Editing a nanobody against ribosomal protein L14E

The target was L14E, a protein of the large ribosomal subunit from Eubacteriales. The site was a patch of strands and loops where glutamates lie among nonpolar side chains.

Target sequence, possibly a single domain: MAEYKVGSLVRSLAGHDKDSFFIITEETPEYVYLSDGKLRPVEKPKKKKKKHVQPTHFSEAGLTEAILAGRPTVNEEIRLFIRNWKKEREI

Starting nanobody: QVQLVESGGGLVQPGGSLRLSCAASGSSISDFAVGWYRQAPGEQRESVASMEKDGDTSYADSVKGRFTISRDNAKNTVALQMNSLKPEDTAVYYCHARQRVRGGPLHYWGQGTQVTVSS

Structure prediction before any mutation:
Amino acid sequence: MAEYKVGSLVRSLAGHDKDSFFIITEETPEYVYLSDGKLRPVEKPKKKKKKHVQPTHFSEAGLTEAILAGRPTVNEEIRLFIRNWKKEREI
Amino acid sequence: QVQLVESGGGLVQPGGSLRLSCAASGSSISDFAVGWYRQAPGEQRESVASMEKDGDTSYADSVKGRFTISRDNAKNTVALQMNSLKPEDTAVYYCHARQRVRGGPLHYWGQGTQVTVSS
């Protein structure tokens, strides 16, 4: 089960950003690096312990590919993905 | 761009040890965060050990105290010392490197080396 893969959407469980949504851009065994494409662009991600984020189990292959390739549009793609995902769920 | 080639896998009895090596070429490994992943048949690939550029390490709970990641910038290699091996450690092990560039991180993978711990 790849709950914390690059490109996966997660919710923060603690801190100033509790309940905010992010995309994982880098993974280590204990930590993930998070971006929302705006306050935390992919160039300046937030590092969090895996236990302080909640996996949603949603991802998009196109977004994962964009992140892994370092495409210049990736921050906009992250912002759009999060916005559309939340809209679909009325959050 | 960097190329990664793993070696050192094999068959070992429970309780035994193995040392995996990963040779890098094309770029200096000192510019990268490095790590090891593993994947058992029918399972998703999981991160088991990592080392940031500054030397900060992280290990999966299942391997803490048994596995040690290291790097040798002069030889351009990454290693994983695996002690007290268990059948559950059986998997293909992949060397991994990542480098944060404009637009986010780039990820590089080796071809994998098989580790089998027979019970």

Numbering is sequential along each chain and follows no antibody scheme. Residues belong to the binder unless labelled as the target's. All structures and binding effects here were computed, not measured in a laboratory.

In the starting model, the nanobody's CDR2 loop lay against target T28, P29 and E30, while CDR3 reached target T25, E26, P45 and L68. Each step edited the best design so far, the incumbent, and was judged against it.

Step 1. Two CDR2 edits, S to E at position 50 and E to G at position 52, were expected to reduce affinity greatly. S50 had rested against target T28, while E52 only grazed target T28 and Y33. The variant could not be placed reliably on the target. A glutamate may have been too large at 50, or glycine may have loosened the loop. The starting design remained the incumbent.

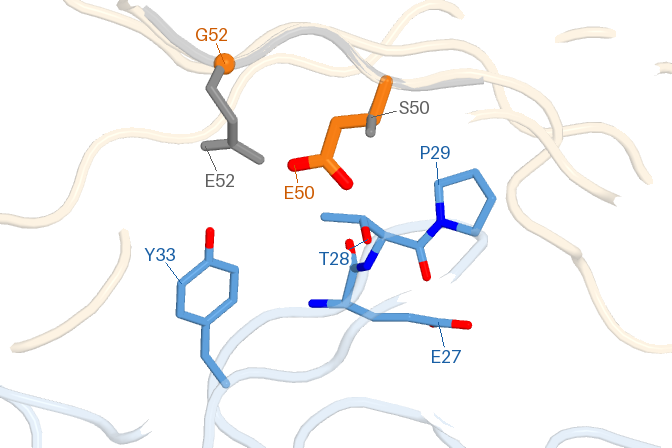
S to E at position 50 and E to G at position 52, laid onto the earlier pose, with old side chains gray, new ones orange and target E27, T28, P29 and Y33 blue. These views use one predicted model apiece and draw its polar contacts as dashes; the discussion ignores those that don't recur across predictions.

Step 2. S to D at position 58, in CDR2, was expected to enhance affinity. Serine had touched target P29 and hydrogen-bonded to the backbone of target E30. Aspartate kept both interactions, added a hydrogen bond to target T28 and packed along target T28 through Y31. This fuller fit apparently outweighed having D58, and now D61, near the like charge of target E30. The edit was carried forward.

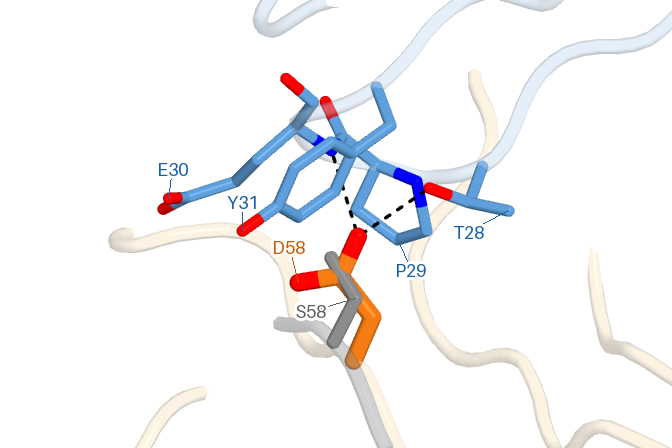
S to D at position 58, with target T28, P29, E30 and Y31.

Step 3. In CDR3, R to K at position 100 was expected to reduce affinity sharply. Arginine had formed a salt bridge with target E26 and leaned on target P45; with lysine, no dependable pose emerged. Both are positive, so arginine's longer reach or flat, hydrogen-bonding guanidinium group probably mattered. R100 stayed.

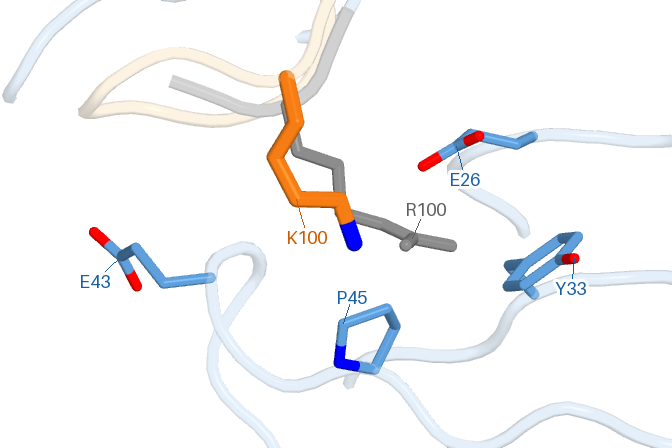
R to K at position 100, with target E26, Y33, E43 and P45.

Step 4. P to Q at position 105, also in CDR3, was expected to reduce affinity. Proline had sat against target T25 and E26. Glutamine hydrogen-bonded to both and to the backbone of target V42, and further polar contacts appeared elsewhere. However, H107 lost its hold on target T25 and E26. That loss, or the loss of proline's rigidity, may have cost more than the new bonds returned, and the edit was dropped.

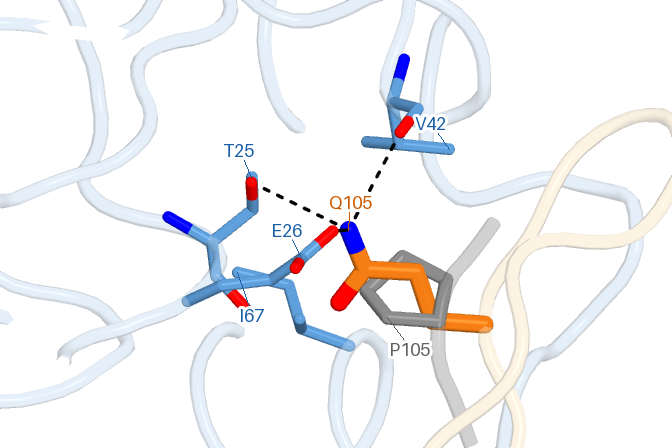
P to Q at position 105, with target T25, E26, V42 and I67.

Step 5. Y to T at position 59 and P to L at position 105 were together expected to leave affinity about unchanged. Either CDR2 residue at 59 merely brushed target P29 and E30. Leucine preserved proline's contacts and reached target V42. The framework gained contacts along target E27 to P29, but H107 came off target E26, so gains and losses may have cancelled. Neither edit was kept.

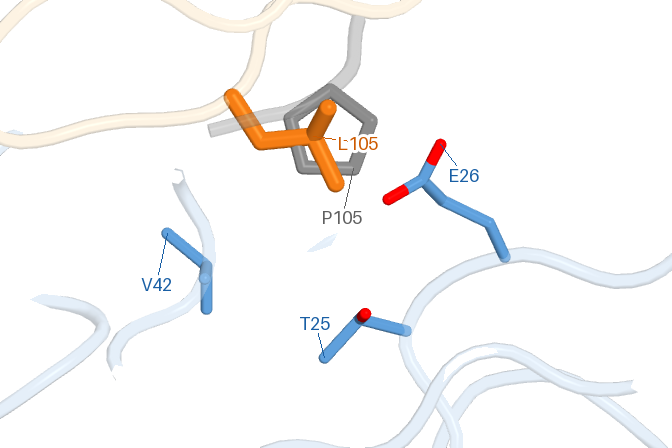
P to L at position 105, with target T25, E26 and V42.

Step 6. V to T at position 101 was expected to make little difference to affinity. These similarly sized residues both hardly reached target E43, suggesting a peripheral CDR3 position, although R100 did lose its packing against target P45. The incumbent stood.

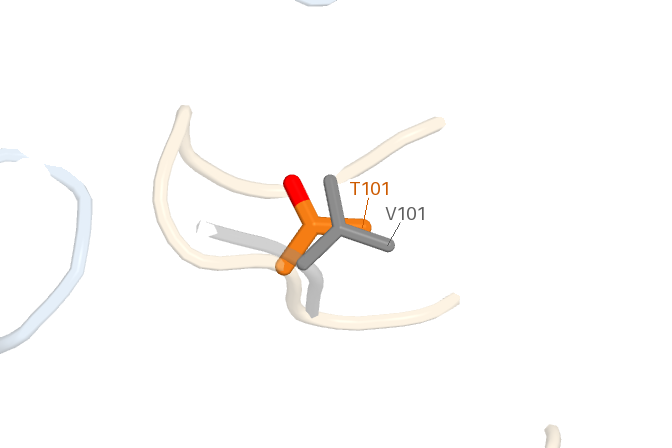
V to T at position 101, with no target residue near enough to draw.

Step 7. S to T at position 50 and G to M at position 104 were expected to enhance affinity. Threonine, with its extra methyl group, touched target P29 as well as T28. In CDR3, glycine had only skirted target V42 and E43, whereas methionine lay against target V42, G70 and V74. Y37 and R100 gained hydrogen bonds to the backbones of target E27 and V42, respectively, while P105 left target T25 and E26. Added nonpolar packing plausibly helped, though neither edit could be credited alone. Both entered the incumbent.

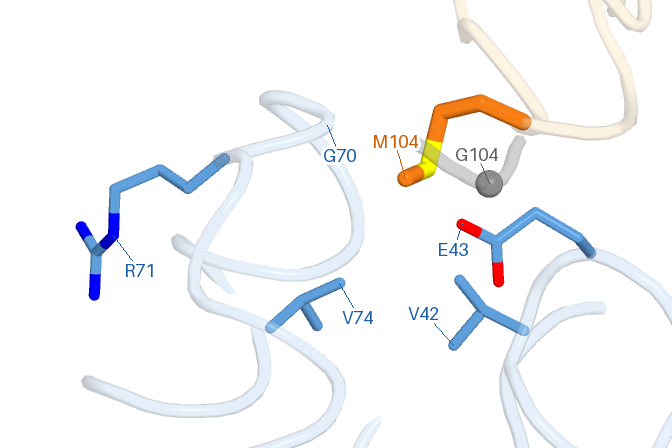
G to M at position 104, with target V42, E43, G70, R71 and V74.

Step 8. P to N at position 105 was expected to reduce affinity greatly. By now proline rested on target V42, and the asparagine variant had no trustworthy pose. A more flexible, polar residue probably suited neither the loop's shape nor that nonpolar neighbor. Proline was retained.

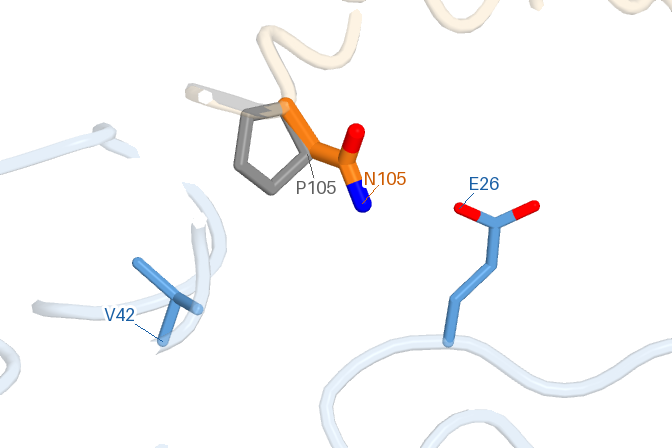
P to N at position 105, laid onto the earlier pose, with target E26 and V42.

Step 9. Y to T at position 59, paired with L to F at position 106 in CDR3, was expected to enhance affinity. Direct contacts did not explain this: position 59 still only grazed target P29, and phenylalanine made no lasting contact where leucine had brushed target G70. Elsewhere, the S47 backbone gained a hydrogen bond to target E27, A60 met target P29 and M104 met target E43, suggesting an indirect effect on how the binder sat. Both edits were adopted.

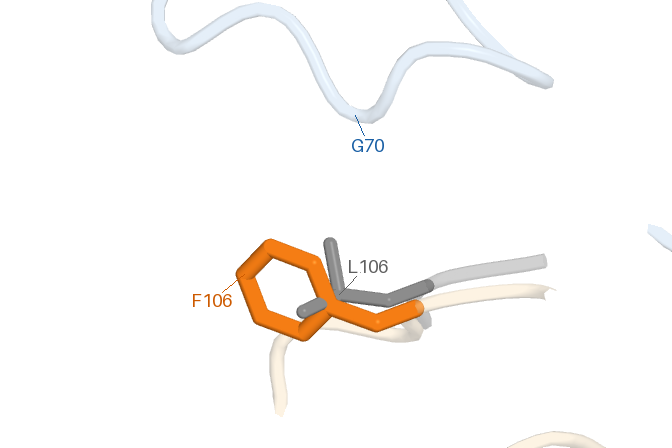
L to F at position 106, with target G70.

Step 10. T to M at position 59 and R to M at position 100 were expected to reduce affinity. Position 59 lost its faint contact with target P29. Arginine had bonded to the backbone of target V42 and packed against target P45, but M100, whose side chain cannot donate that bond, scarcely reached target V42. The binder also took a different pose. Losing arginine seemed the likelier cause, though it was not isolated, and both edits were discarded.

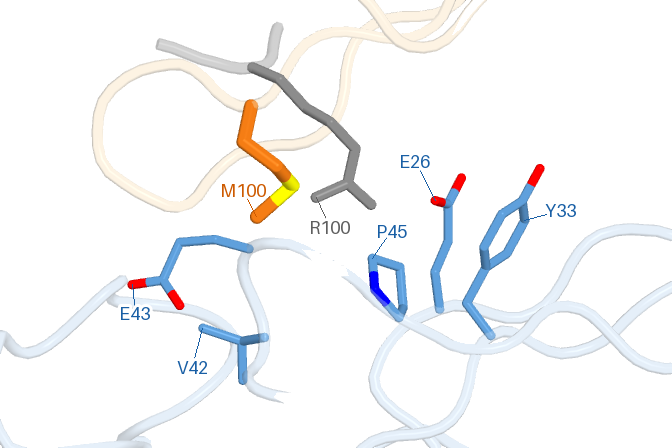
R to M at position 100, with target E26, Y33, V42, E43 and P45.

Step 11. Combining E to V at position 52 with R to Q at position 100 was expected to reduce affinity severely. In the incumbent, E52 hydrogen-bonded to target Y33 and formed a salt bridge with target K47, while R100 held target V42 and P45. Neither neutral replacement kept a stable contact, which presumably weakened both loops' grip. The pair was rejected.

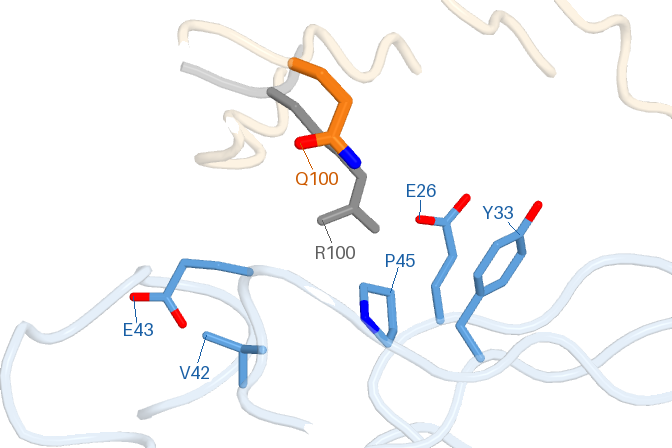
R to Q at position 100, with target E26, Y33, V42, E43 and P45.

Step 12. P to L at position 105, this time alone, was expected to reduce affinity greatly. Leucine lay against target E26 instead of V42, and E52 lost its hydrogen bond to target Y33. The same edit had been tolerated in step 5, before T50, M104 and F106 were present. With new neighbors on both sides, the loop may have come to depend more on proline, which stayed.

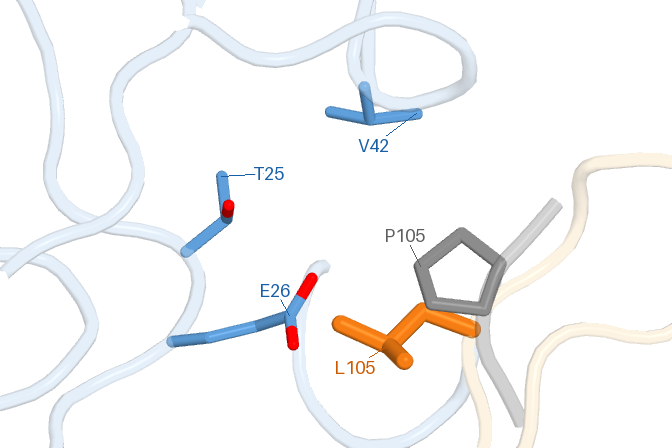
P to L at position 105, with target T25, E26 and V42.

Step 13. Two CDR3 edits, R to N at position 98 and H to N at position 107, were expected to reduce affinity sharply. Both original residues had pressed against target E26, with R98 also supplying a salt bridge. The variant yielded no reliable pose. Short, neutral asparagines were probably poor partners for that glutamate, though their separate effects were unknown. The incumbent was unchanged.

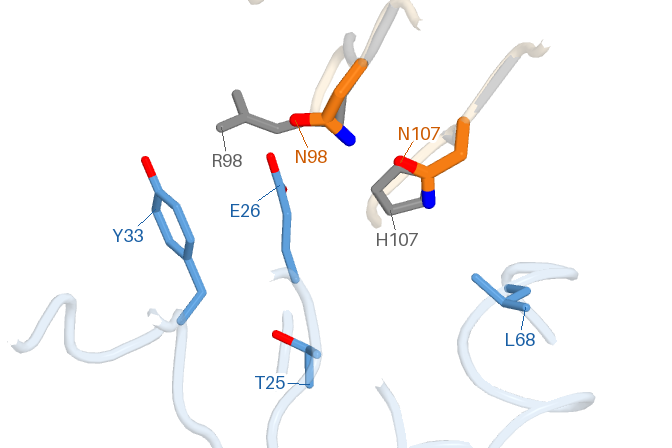
R to N at position 98 and H to N at position 107, laid onto the earlier pose, with target T25, E26, Y33 and L68.

Step 14. R to P at position 100 and P to Y at position 105 were expected to reduce affinity greatly. P100 kept none of arginine's contacts. Y105 left target V42 to pack against target Y33 and P45, and made a backbone-to-backbone hydrogen bond with target E43. The pose shifted, with R98 gaining target Y33, but Q44 losing target A2 and M104 losing target V42. The new contacts apparently could not replace the old, and neither edit survived.

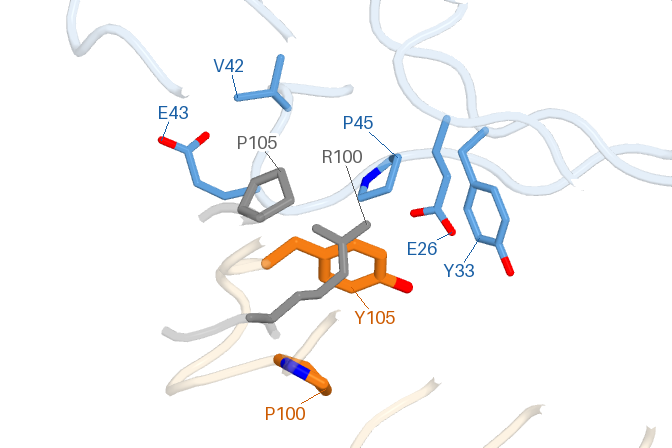
R to P at position 100 and P to Y at position 105, with target E26, Y33, V42, E43 and P45.

Step 15. G to H at position 103, in CDR3, was expected to reduce affinity. Histidine packed against target E43, which glycine had hardly reached, so the contacts offered no explanation. Perhaps the loop needed backbone angles that glycine adopts more easily. G103 remained.

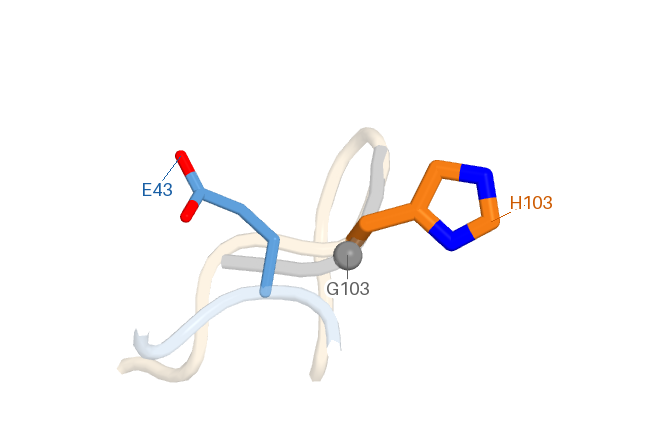
G to H at position 103, with target E43.

Step 16. D to N at position 58 and M to G at position 104 were expected to reduce affinity severely. D58 had gripped target T28 through Y31, and M104 had covered target V42 and E43. The variant could not be positioned with confidence. Asparagine removed the like charge beside target E30, but any benefit seemed overwhelmed by altered hydrogen bonding, the missing methionine, or both. The edits were set aside.

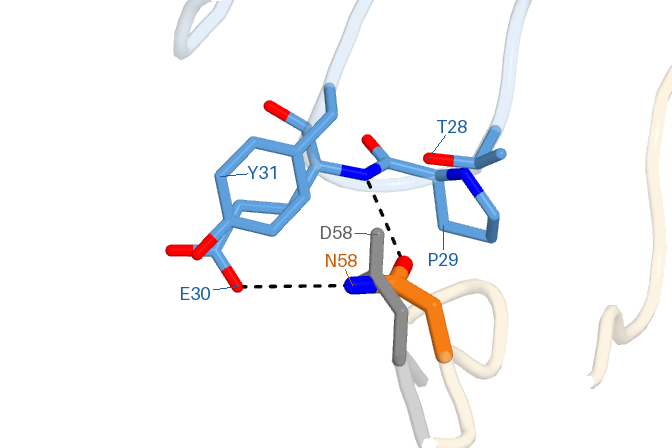
D to N at position 58, with target T28, P29, E30 and Y31.

Step 17. R to G at position 102 and P to G at position 105 were expected to reduce affinity. R102 had only brushed target E43, while P105 had rested on target V42. In a different pose, G102 skimmed target L68 to G70 and G105 skimmed target E26. Two more glycines may have made CDR3 too flexible, and neither was kept.

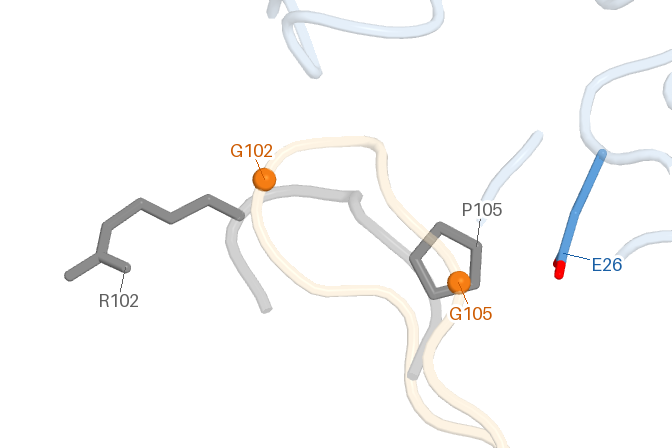
R to G at position 102 and P to G at position 105, with the old binder laid onto the new pose beside target E26.

The best design overall came from step 9 and was expected to have far higher affinity than the start. It carried S to T at position 50, S to D at position 58, Y to T at position 59, G to M at position 104 and L to F at position 106, and its interface was predicted with confidence.

Final nanobody: QVQLVESGGGLVQPGGSLRLSCAASGSSISDFAVGWYRQAPGEQRESVATMEKDGDTDTADSVKGRFTISRDNAKNTVALQMNSLKPEDTAVYYCHARQRVRGMPFHYWGQGTQVTVSS

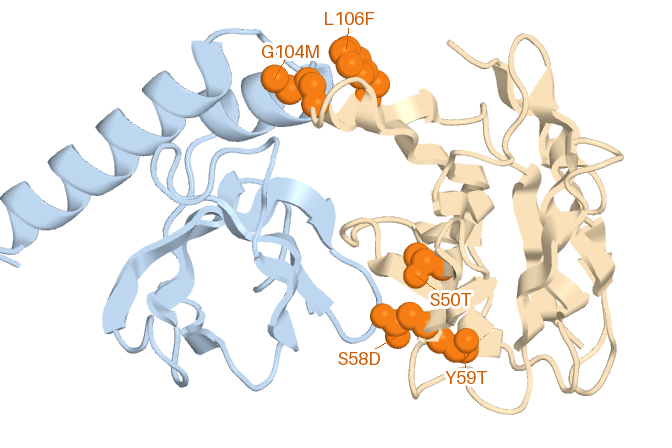
The final complex, with the target pale blue, the binder pale orange and side chains that differ from the start as orange spheres.

What did this target want? Along target E27 to Y31, the predictions favored compact side chains that combined packing with hydrogen bonding: aspartate at 58 despite the nearby negative charge, with threonine at 50, supported by framework Y37, S47 and A60. They favored complementary charges nearby, with E52 meeting target K47 and R98, assisted by H107, meeting target E26. Around target V42, they favored arginine at 100 to bond to the backbone, methionine at 104 for nonpolar packing and proline at 105, probably for loop shape. T59 and F106 were favored as a pair despite little direct contact, and position 101 tolerated threonine.

The predictions argued against replacing R100, even with lysine, removing the partners of target E26, putting histidine at 103, or exchanging P105 once M104 was in place. Extra contacts at an edited residue were not enough: the favored designs added them while keeping the rest of the interface largely seated.